# Optimizing a nanobody against carbonic anhydrase, one change at a time

Target, carbonic anhydrase (FCB group, possibly one domain of it): MIQAGTVVQSNVEPYHHFIALTSPNAADEVLFVTCSDARHFPFEPVRLHEGDHPFVVKETALVLKRTRRVAVAKIASNIPLHFARRTPLDAAVLQRLQAEAKASGRLPPAWIDDLP

Starting nanobody (VHH): QVQLQESGGGLVQPGGSLTLSCAASGYTGSIVVTGWFRQAPGKENEGVAAIRRNDGIATYADSVKGRFTISRDNAKDTVYLRMNSLKPEDTAIYYCASKARTRDLLDATYYWGQGTQVTVSS

In silico complex, binder last:
């Protein structure tokens, strides 16, 4: 099931990780966020650090400018071929990311409503 | 322009084993992941297993973990699905699918084989 804190990794190079930053809204969509090496996105304010998740081996940016509102079914139908499912984020990490994304000013106001 | 040919399907008793093969031809250098989907009567297509061409890392659906093993032989452009401990619920048409590099991360377009029937019945 795709819920807030779900982590997937693409099986297509460069094998980026993605997170569902929200639980499904009324349209059954989540905010689907690319995770990338923070050095490539120096102005993205929301970061993961070593210890936040096993995939995070260096400072990692949530690339909010590439975030998409994506139907759960479209993500789920790509598991396991395009996406490999990974351990979900710990609740404390997820809550921090959600609060920081909301405060960032980087998301459309309509998408802020999807955040808790 | 990638063509996929499955083989190895058949009738098997519960608890039995089969190995499916998927041979790729054409412009196979563009392939980045190959895997298997299955479709049982009256059900949606289900992803079963995938293997990355570059490093051989495999991913499985929860329903087949521990019973199925996907592997590849890049010299032959062939991917294998070894299916052990087969159950009646595994009865389906199994399709090999491969994906070329794409710009859209959520593009679910695959090259598909013709399908091979697996029937698990006493």
């Amino acid at each position: 099931m795709i819920q807030a804190g779900t982590v997937v990794q693409s099986n297509v190079e460069p094998y980026h990780h993605f997170i569902a930053l929200t639980s499904p809204n009324a349209a059954d969509e989540v905010l689907f966020v690319t995770c990338s090496d923070a050095r490539h996105f120096p102005f993205e304010p929301v970061r993961l650090h070593e210890g936040d998740h096993p995939f995070v081996v260096k400072e990692t940016a949530l690339v909010l400018k590439r975030t998409r509102r994506v139907a759960v079914a479209k993500i789920a139908s790509n598991i396991p071929l395009h996406f490999a499912r990974r351990t979900p984020l710990d609740a404390a990490v997820l809550q921090r990311l959600q609060a920081e994304a909301k405060a960032s000013g980087r998301l459309p106001p309509a998408w802020i409503d999807d955040l808790p | 322009q990638v063509q996929l040919q499955e083989s190895g399907g058949g009738l098997v008793q519960p608890g039995g084993s089969l190995t499916l093969s998927c041979a790729a031809s054409g412009y196979t250098g563009s392939i980045v992941v190959t895997g298997w989907f299955r479709q049982a009567p009256g059900k949606e297509n289900e992803g079963v297993a995938a293997i990355r061409r570059n490093d051989g890392i495999a991913t499985y659906a929860d329903s087949v973990k521990g019973r199925f093993t996907i592997s590849r032989d890049n010299a032959k452009d062939t991917v294998y699905l070894r299916m052990n401990s087969l159950k009646p619920e595994d009865t389906a048409i199994y399709y090999c699918a491969s994906k070329a590099r794409t710009r859209d991360l959520l593009d679910a377009t695959y090259y598909w084989g013709q399908g091979t029937q697996v029937t698990v019945s006493s």

Carbonic anhydrases interconvert carbon dioxide and bicarbonate. Everything said here about structure or binding came out of a computer model; none of it was measured at the bench. Residues are numbered sequentially along each chain, so the nanobody numbers don't follow an antibody scheme.

The target site mixes greasy and charged surface. F18, F32, V70, P80, L81, F83 and A84 offer nonpolar contact, R68, K74 and R86 bring positive charge, and N11, Y15, N78 and H82 add polar groups. In the starting model, the nanobody's CDR3 did most of the work. D104 formed a salt bridge with target R68, L105 sat against F18 and made a backbone H-bond to H82, and L106 nestled among F32, R68, V70, K74 and F83. Y110 H-bonded to N78 and touched L81. From CDR2, A50 met L81, R52 met N11 and Y15, and T59 met P80 and A84. Framework residue F37 also touched L81.

Each round below is compared with the incumbent, meaning the best design up to that point.

## Round 1: T59K

This CDR2 change swapped a small polar threonine for a long, charged lysine. Predicted affinity decreased, and the starting design stayed the incumbent. T59 had rested against target P80 and A84, while K59 could not be placed with confidence. A likely reason is that a charged group gains little beside two nonpolar residues.

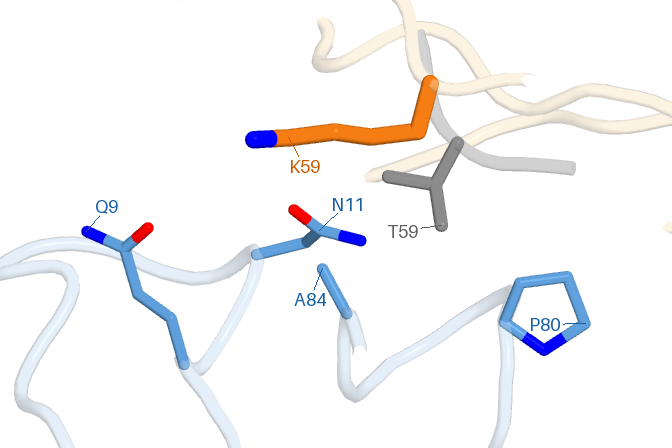
T59K, with the old side chain in gray, the new one in orange and target residues Q9, N11, P80 and A84 in blue. Each close-up shows one of several predicted models, with close polar atoms joined by dashes; the description keeps to bonds found in a majority of the models.

## Round 2: D107K

In CDR3, an acidic aspartate became a basic lysine. The variant was predicted to bind more weakly, so it was not carried forward. D107 had no lasting contact with the target, and the model gave K107 no reliable position. The contacts therefore explain nothing directly, though placing positive charge near a site that contains R68 and K74 may have been unfavorable.

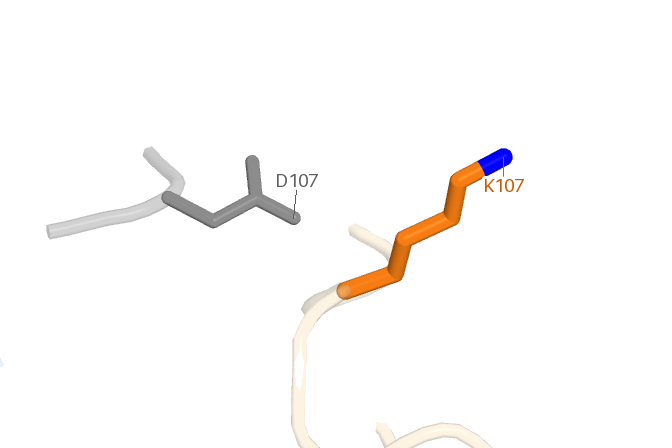
D107K, with the variant laid onto the earlier design's pose; no target residue is close enough to be drawn.

## Round 3: K99E

This change reversed the charge at a CDR3 position next to target H82. Computed binding was essentially unchanged, and the incumbent stayed. K99 had lain against H82; E99 did too and added an H-bond to it, while the nanobody's A108 also came into contact with H82. Those extra contacts brought no predicted benefit, and the model doesn't show why.

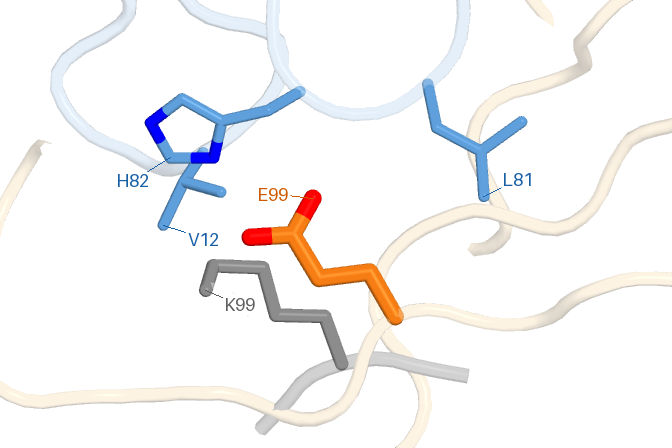
K99E, with target residues V12, L81 and H82.

## Round 4: V33L

Here a CDR1 valine became leucine, which is one carbon larger and just as nonpolar. Predicted binding was stronger, and V33L was carried forward. V33 had only grazed target N11 and L81, whereas L33 made fuller contact with both. Nearby, the T59 side chain now H-bonded to N11 and to the backbone of P80. The extra bulk probably filled space that valine had left open.

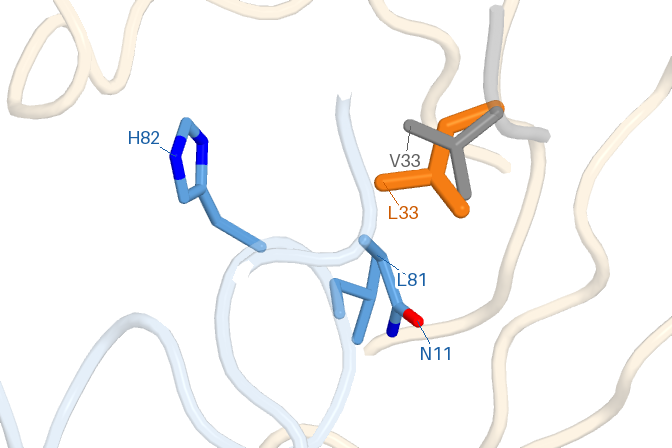
V33L, with target residues N11, L81 and H82.

## Round 5: R52Q/Y110W

Two changes came together: R52Q in CDR2 and Y110W in CDR3. Computed binding went down sharply, and the incumbent stayed. R52 had H-bonded to target N11 and lain against N11 and Y15, despite sitting near the like-charged R86. Y110 had H-bonded to N78 and touched L81. Neither replacement was placed confidently, and this round can't say which one did the damage.

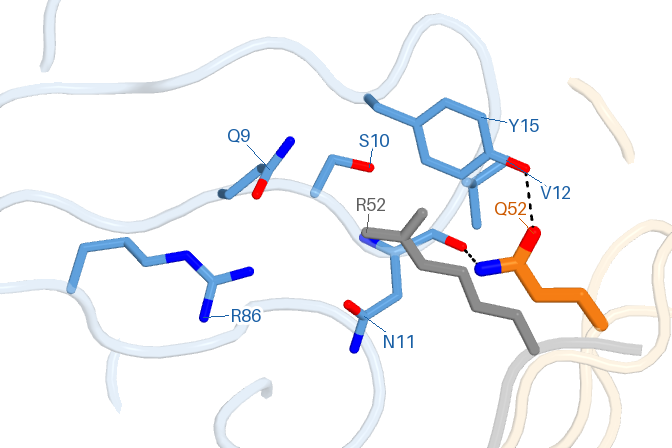
R52Q, with target residues Q9, S10, N11, V12, Y15 and R86.

## Round 6: R52T

This time R52 changed alone, to a short, uncharged threonine. The variant was predicted to bind much more weakly and was dropped. The arginine's contacts with target N11 and Y15 were at stake again, and T52 had no trustworthy placement. Threonine is probably too short to replace arginine's reach.

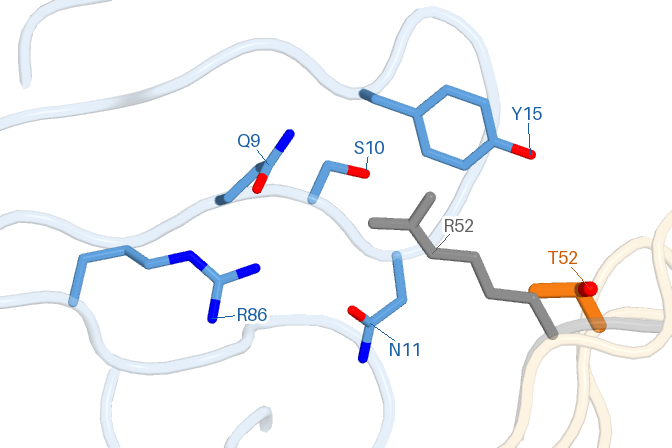
R52T, with target residues Q9, S10, N11, Y15 and R86.

## Round 7: R52F/D55S

Both changes were in CDR2: R52F brought in an aromatic ring, and D55S removed a negative charge. Predicted affinity decreased by a large margin, leaving the incumbent in place. R52 had its H-bond to target N11 and its contact with Y15, while D55 had made only marginal contact with Y15. Neither new residue was modelled confidently. Phenylalanine cannot H-bond through its side chain, which may have mattered, but the two effects remain tangled.

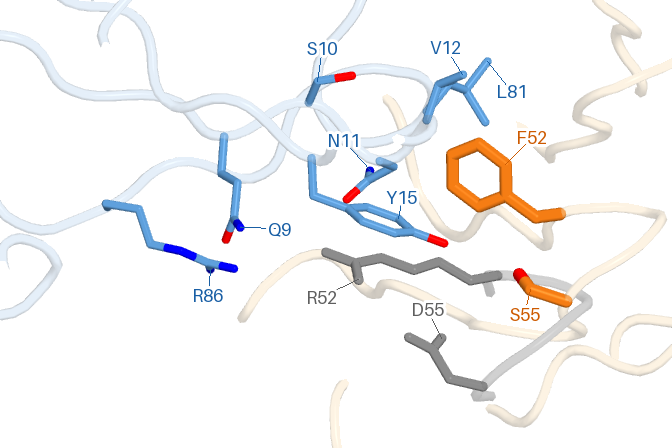
R52F and D55S, with target residues Q9, S10, N11, V12, Y15, L81 and R86.

## Round 8: T59Y

At T59, tyrosine kept a hydroxyl but added a bulky ring. Predicted binding was far weaker, and the change was rejected. In the incumbent, T59 H-bonded to target N11 and to the backbone of P80 while touching A84. No confident position emerged for Y59. The ring was probably too large for a spot that suited threonine.

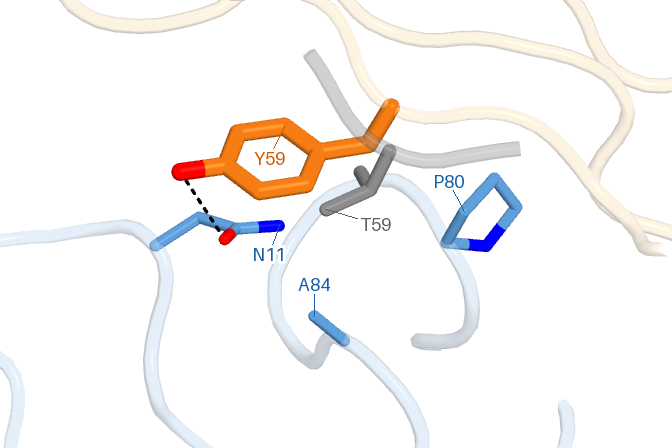
T59Y, with target residues N11, P80 and A84.

## Round 9: R52N

Asparagine at position 52 is polar but shorter than arginine and uncharged. Computed binding went down, and the incumbent stayed. N52 did H-bond to the backbone of target N11, but the contact with Y15 was gone and the whole pose shifted. T59 lost its H-bond to the P80 backbone and its contact with A84, while D55 gained an H-bond to Y15 but came near the like-charged E13. Asparagine's shorter reach may be the cause.

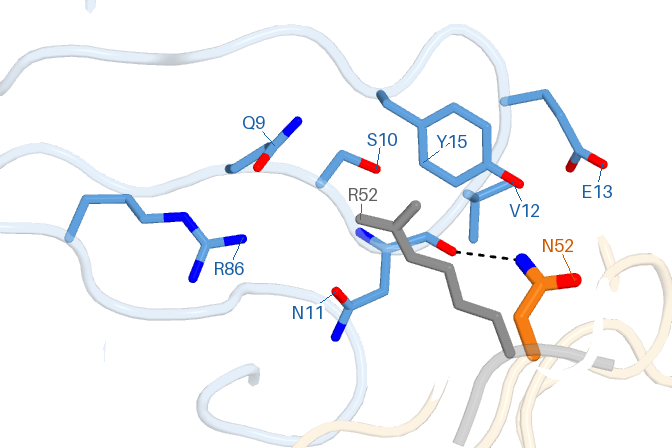
R52N, with target residues Q9, S10, N11, V12, E13, Y15 and R86.

## Round 10: R101P/R103T

Two CDR3 arginines were replaced at once, R101 by proline and R103 by threonine. The pair was predicted to bind more tightly, and both changes were carried forward. The contacts don't explain it: R101 had only brushed target E13, R103 had touched nothing steadily, and neither replacement made a lasting contact. Several contacts elsewhere even disappeared, including L33 with L81 and L106 with F83. Credit can't be divided between the two.

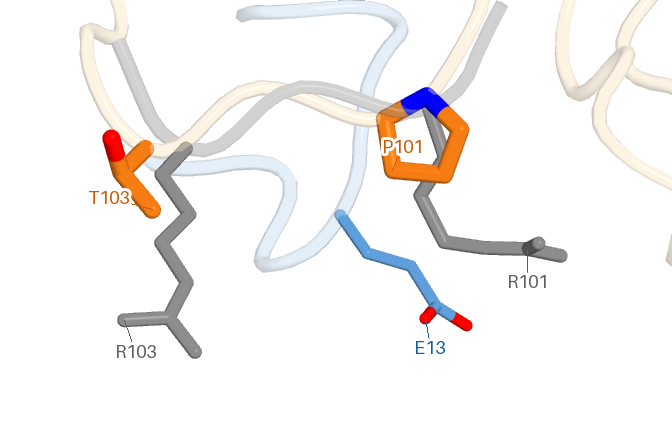
R101P and R103T, with target residue E13.

## Round 11: L33V

This change returned position 33 to valine in the newer background. Predicted affinity decreased, so leucine stayed. V33 still touched target N11, but T59 lost its H-bond to N11 and Y110 its H-bond to the backbone of H82. Valine's smaller side chain may support the surrounding contacts less well.

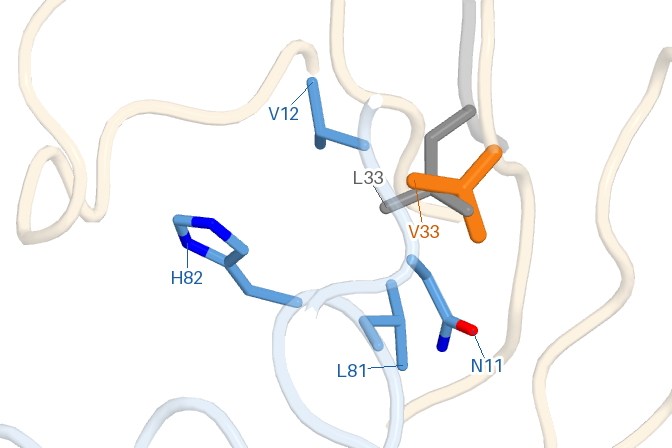
L33V, with target residues N11, V12, L81 and H82.

## Round 12: D104Y

In CDR3, a negatively charged aspartate gave way to a neutral aromatic tyrosine. Computed binding fell steeply, and the incumbent stayed. D104 had held a salt bridge with target R68; Y104 made no steady contact at all. L105's backbone H-bond to H82 also vanished, as did Y110's H-bond to the H82 backbone. Losing the charge that paired with R68 is the likeliest reason.

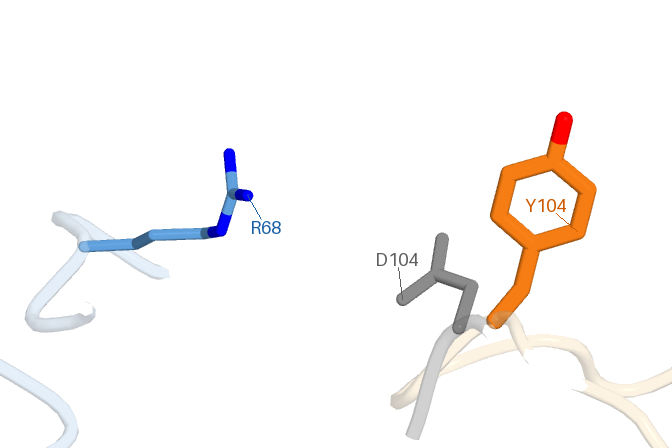
D104Y, with target residue R68.

## Round 13: R52N

The asparagine change was tried again, now alongside L33, P101 and T103. The variant was predicted to bind far more weakly, and R52 was kept. The arginine had been H-bonding to target N11 and resting against Y15, while N52 had no dependable position this time. As before, asparagine's shorter reach is a plausible reason.

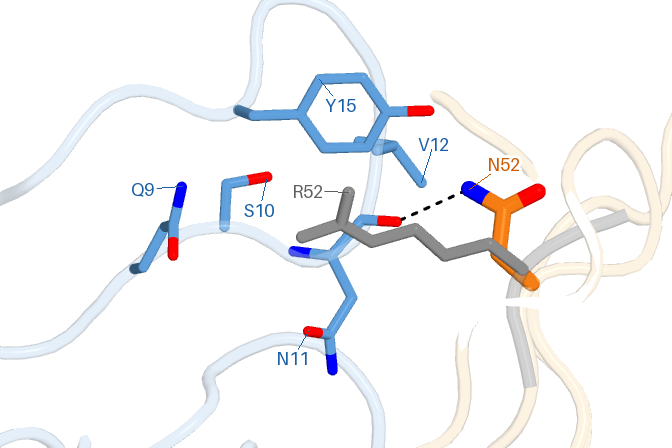
R52N in the newer background, with target residues Q9, S10, N11, V12 and Y15.

## Round 14: A108F

A small CDR3 alanine became a large aromatic phenylalanine. Predicted binding was far stronger, and A108F was carried forward. A108 had only skimmed target N78, but F108 lay against K74, N78, H82 and F83. The nanobody's L105 also picked up V12, P14 and H16. The gain probably reflects the much larger nonpolar surface the ring brings to the interface.

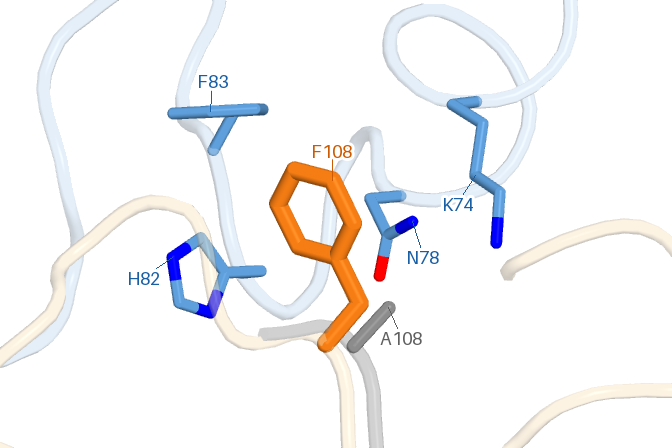
A108F, with target residues K74, N78, H82 and F83.

## Round 15: V32F/F108Y

V32F enlarged a CDR1 side chain, while F108Y added a hydroxyl to the CDR3 ring. Predicted affinity dropped by a wide margin, and neither change was kept. Y108 touched the same four target residues as F108. V32 had made slight contact with V12, F32 made none that lasted, and L105 lost V12 and P14. The round doesn't reveal which change was responsible.

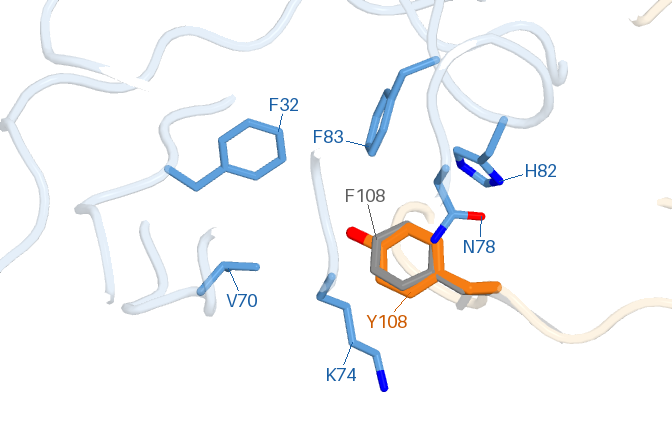
F108Y, with target residues F32, V70, K74, N78, H82 and F83.

## Round 16: L105P/T109S

Both changes fell in CDR3: L105P brought in a rigid proline, and T109S trimmed a methyl group. Computed binding barely moved, and the incumbent stayed. P105 kept the contact with target F18 and the backbone H-bond to H82 but lost V12, P14 and H16. Position 109 had no steady contact before or after. The retained contacts may have been enough, though an offsetting effect from T109S can't be excluded.

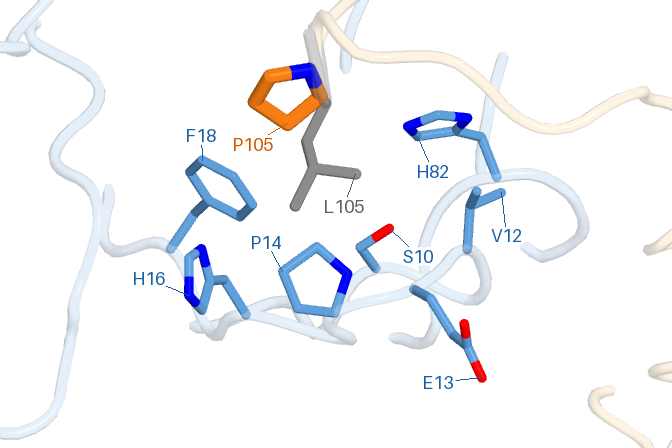
L105P, with target residues S10, V12, E13, P14, H16, F18 and H82.

## Round 17: G29R

This CDR1 change replaced glycine, which has no side chain, with a long, charged arginine. Predicted binding was about the same, and the incumbent was retained. Neither residue made steady contact with the target, which fits the lack of effect.

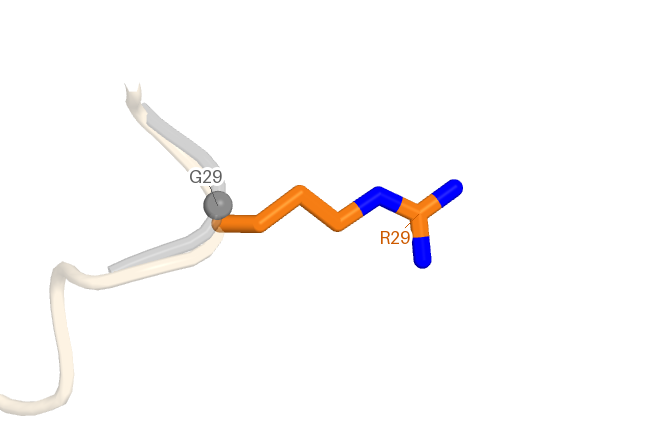
G29R; no target residue is close enough to be drawn.

## The final design

The overall best is the design from round 14, which carries V33L, R101P, R103T and A108F. It is predicted to bind far more tightly than the start, and its interface was modelled with confidence.

Final nanobody: QVQLQESGGGLVQPGGSLTLSCAASGYTGSIVLTGWFRQAPGKENEGVAAIRRNDGIATYADSVKGRFTISRDNAKDTVYLRMNSLKPEDTAIYYCASKAPTTDLLDFTYYWGQGTQVTVSS

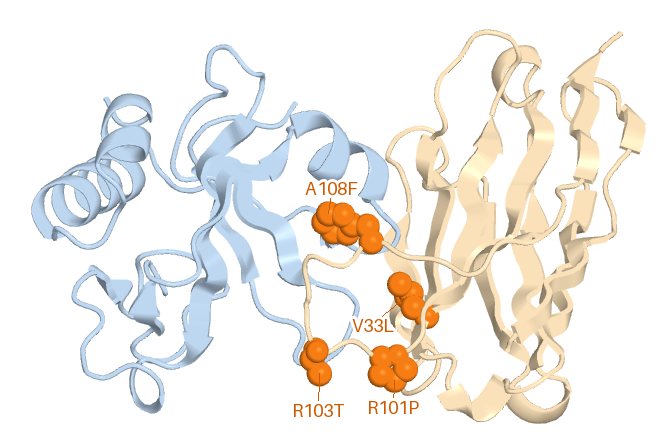
The whole final complex, with the target in pale blue, the binder in pale orange and the side chains that differ from the start as orange spheres.

## What this target wants from a binder

The predictions favor a large nonpolar ring at position 108, where it can cover target K74, N78, H82 and F83. Phenylalanine did this well; tyrosine was tried only alongside V32F, so it remains unsettled. Position 33 favors leucine over valine, a preference seen in both directions.

Position 52 favors arginine, which reaches N11 and Y15 even with R86 nearby. Threonine and asparagine were predicted to be worse on their own, as were glutamine and phenylalanine in paired changes. Position 59 favors a small polar threonine over lysine or tyrosine. Position 104 favors a negative charge facing R68, and tyrosine was a poor substitute.

L106 and Y110 contribute contacts with the nonpolar patch, N78 and H82, but neither was tested alone. Position 105 seems more forgiving, since proline was tolerated in a paired change, and position 99 accepted either charge. Losing the arginines at 101 and 103 helped as a pair, for reasons the contacts don't show.

What to avoid, by these predictions, is shortening R52, crowding or charging position 59, giving up the acid at 104, and putting lysine at 107. The model also suggests that counting contacts isn't enough: K99E gained some without benefit, and R101P/R103T improved while losing several.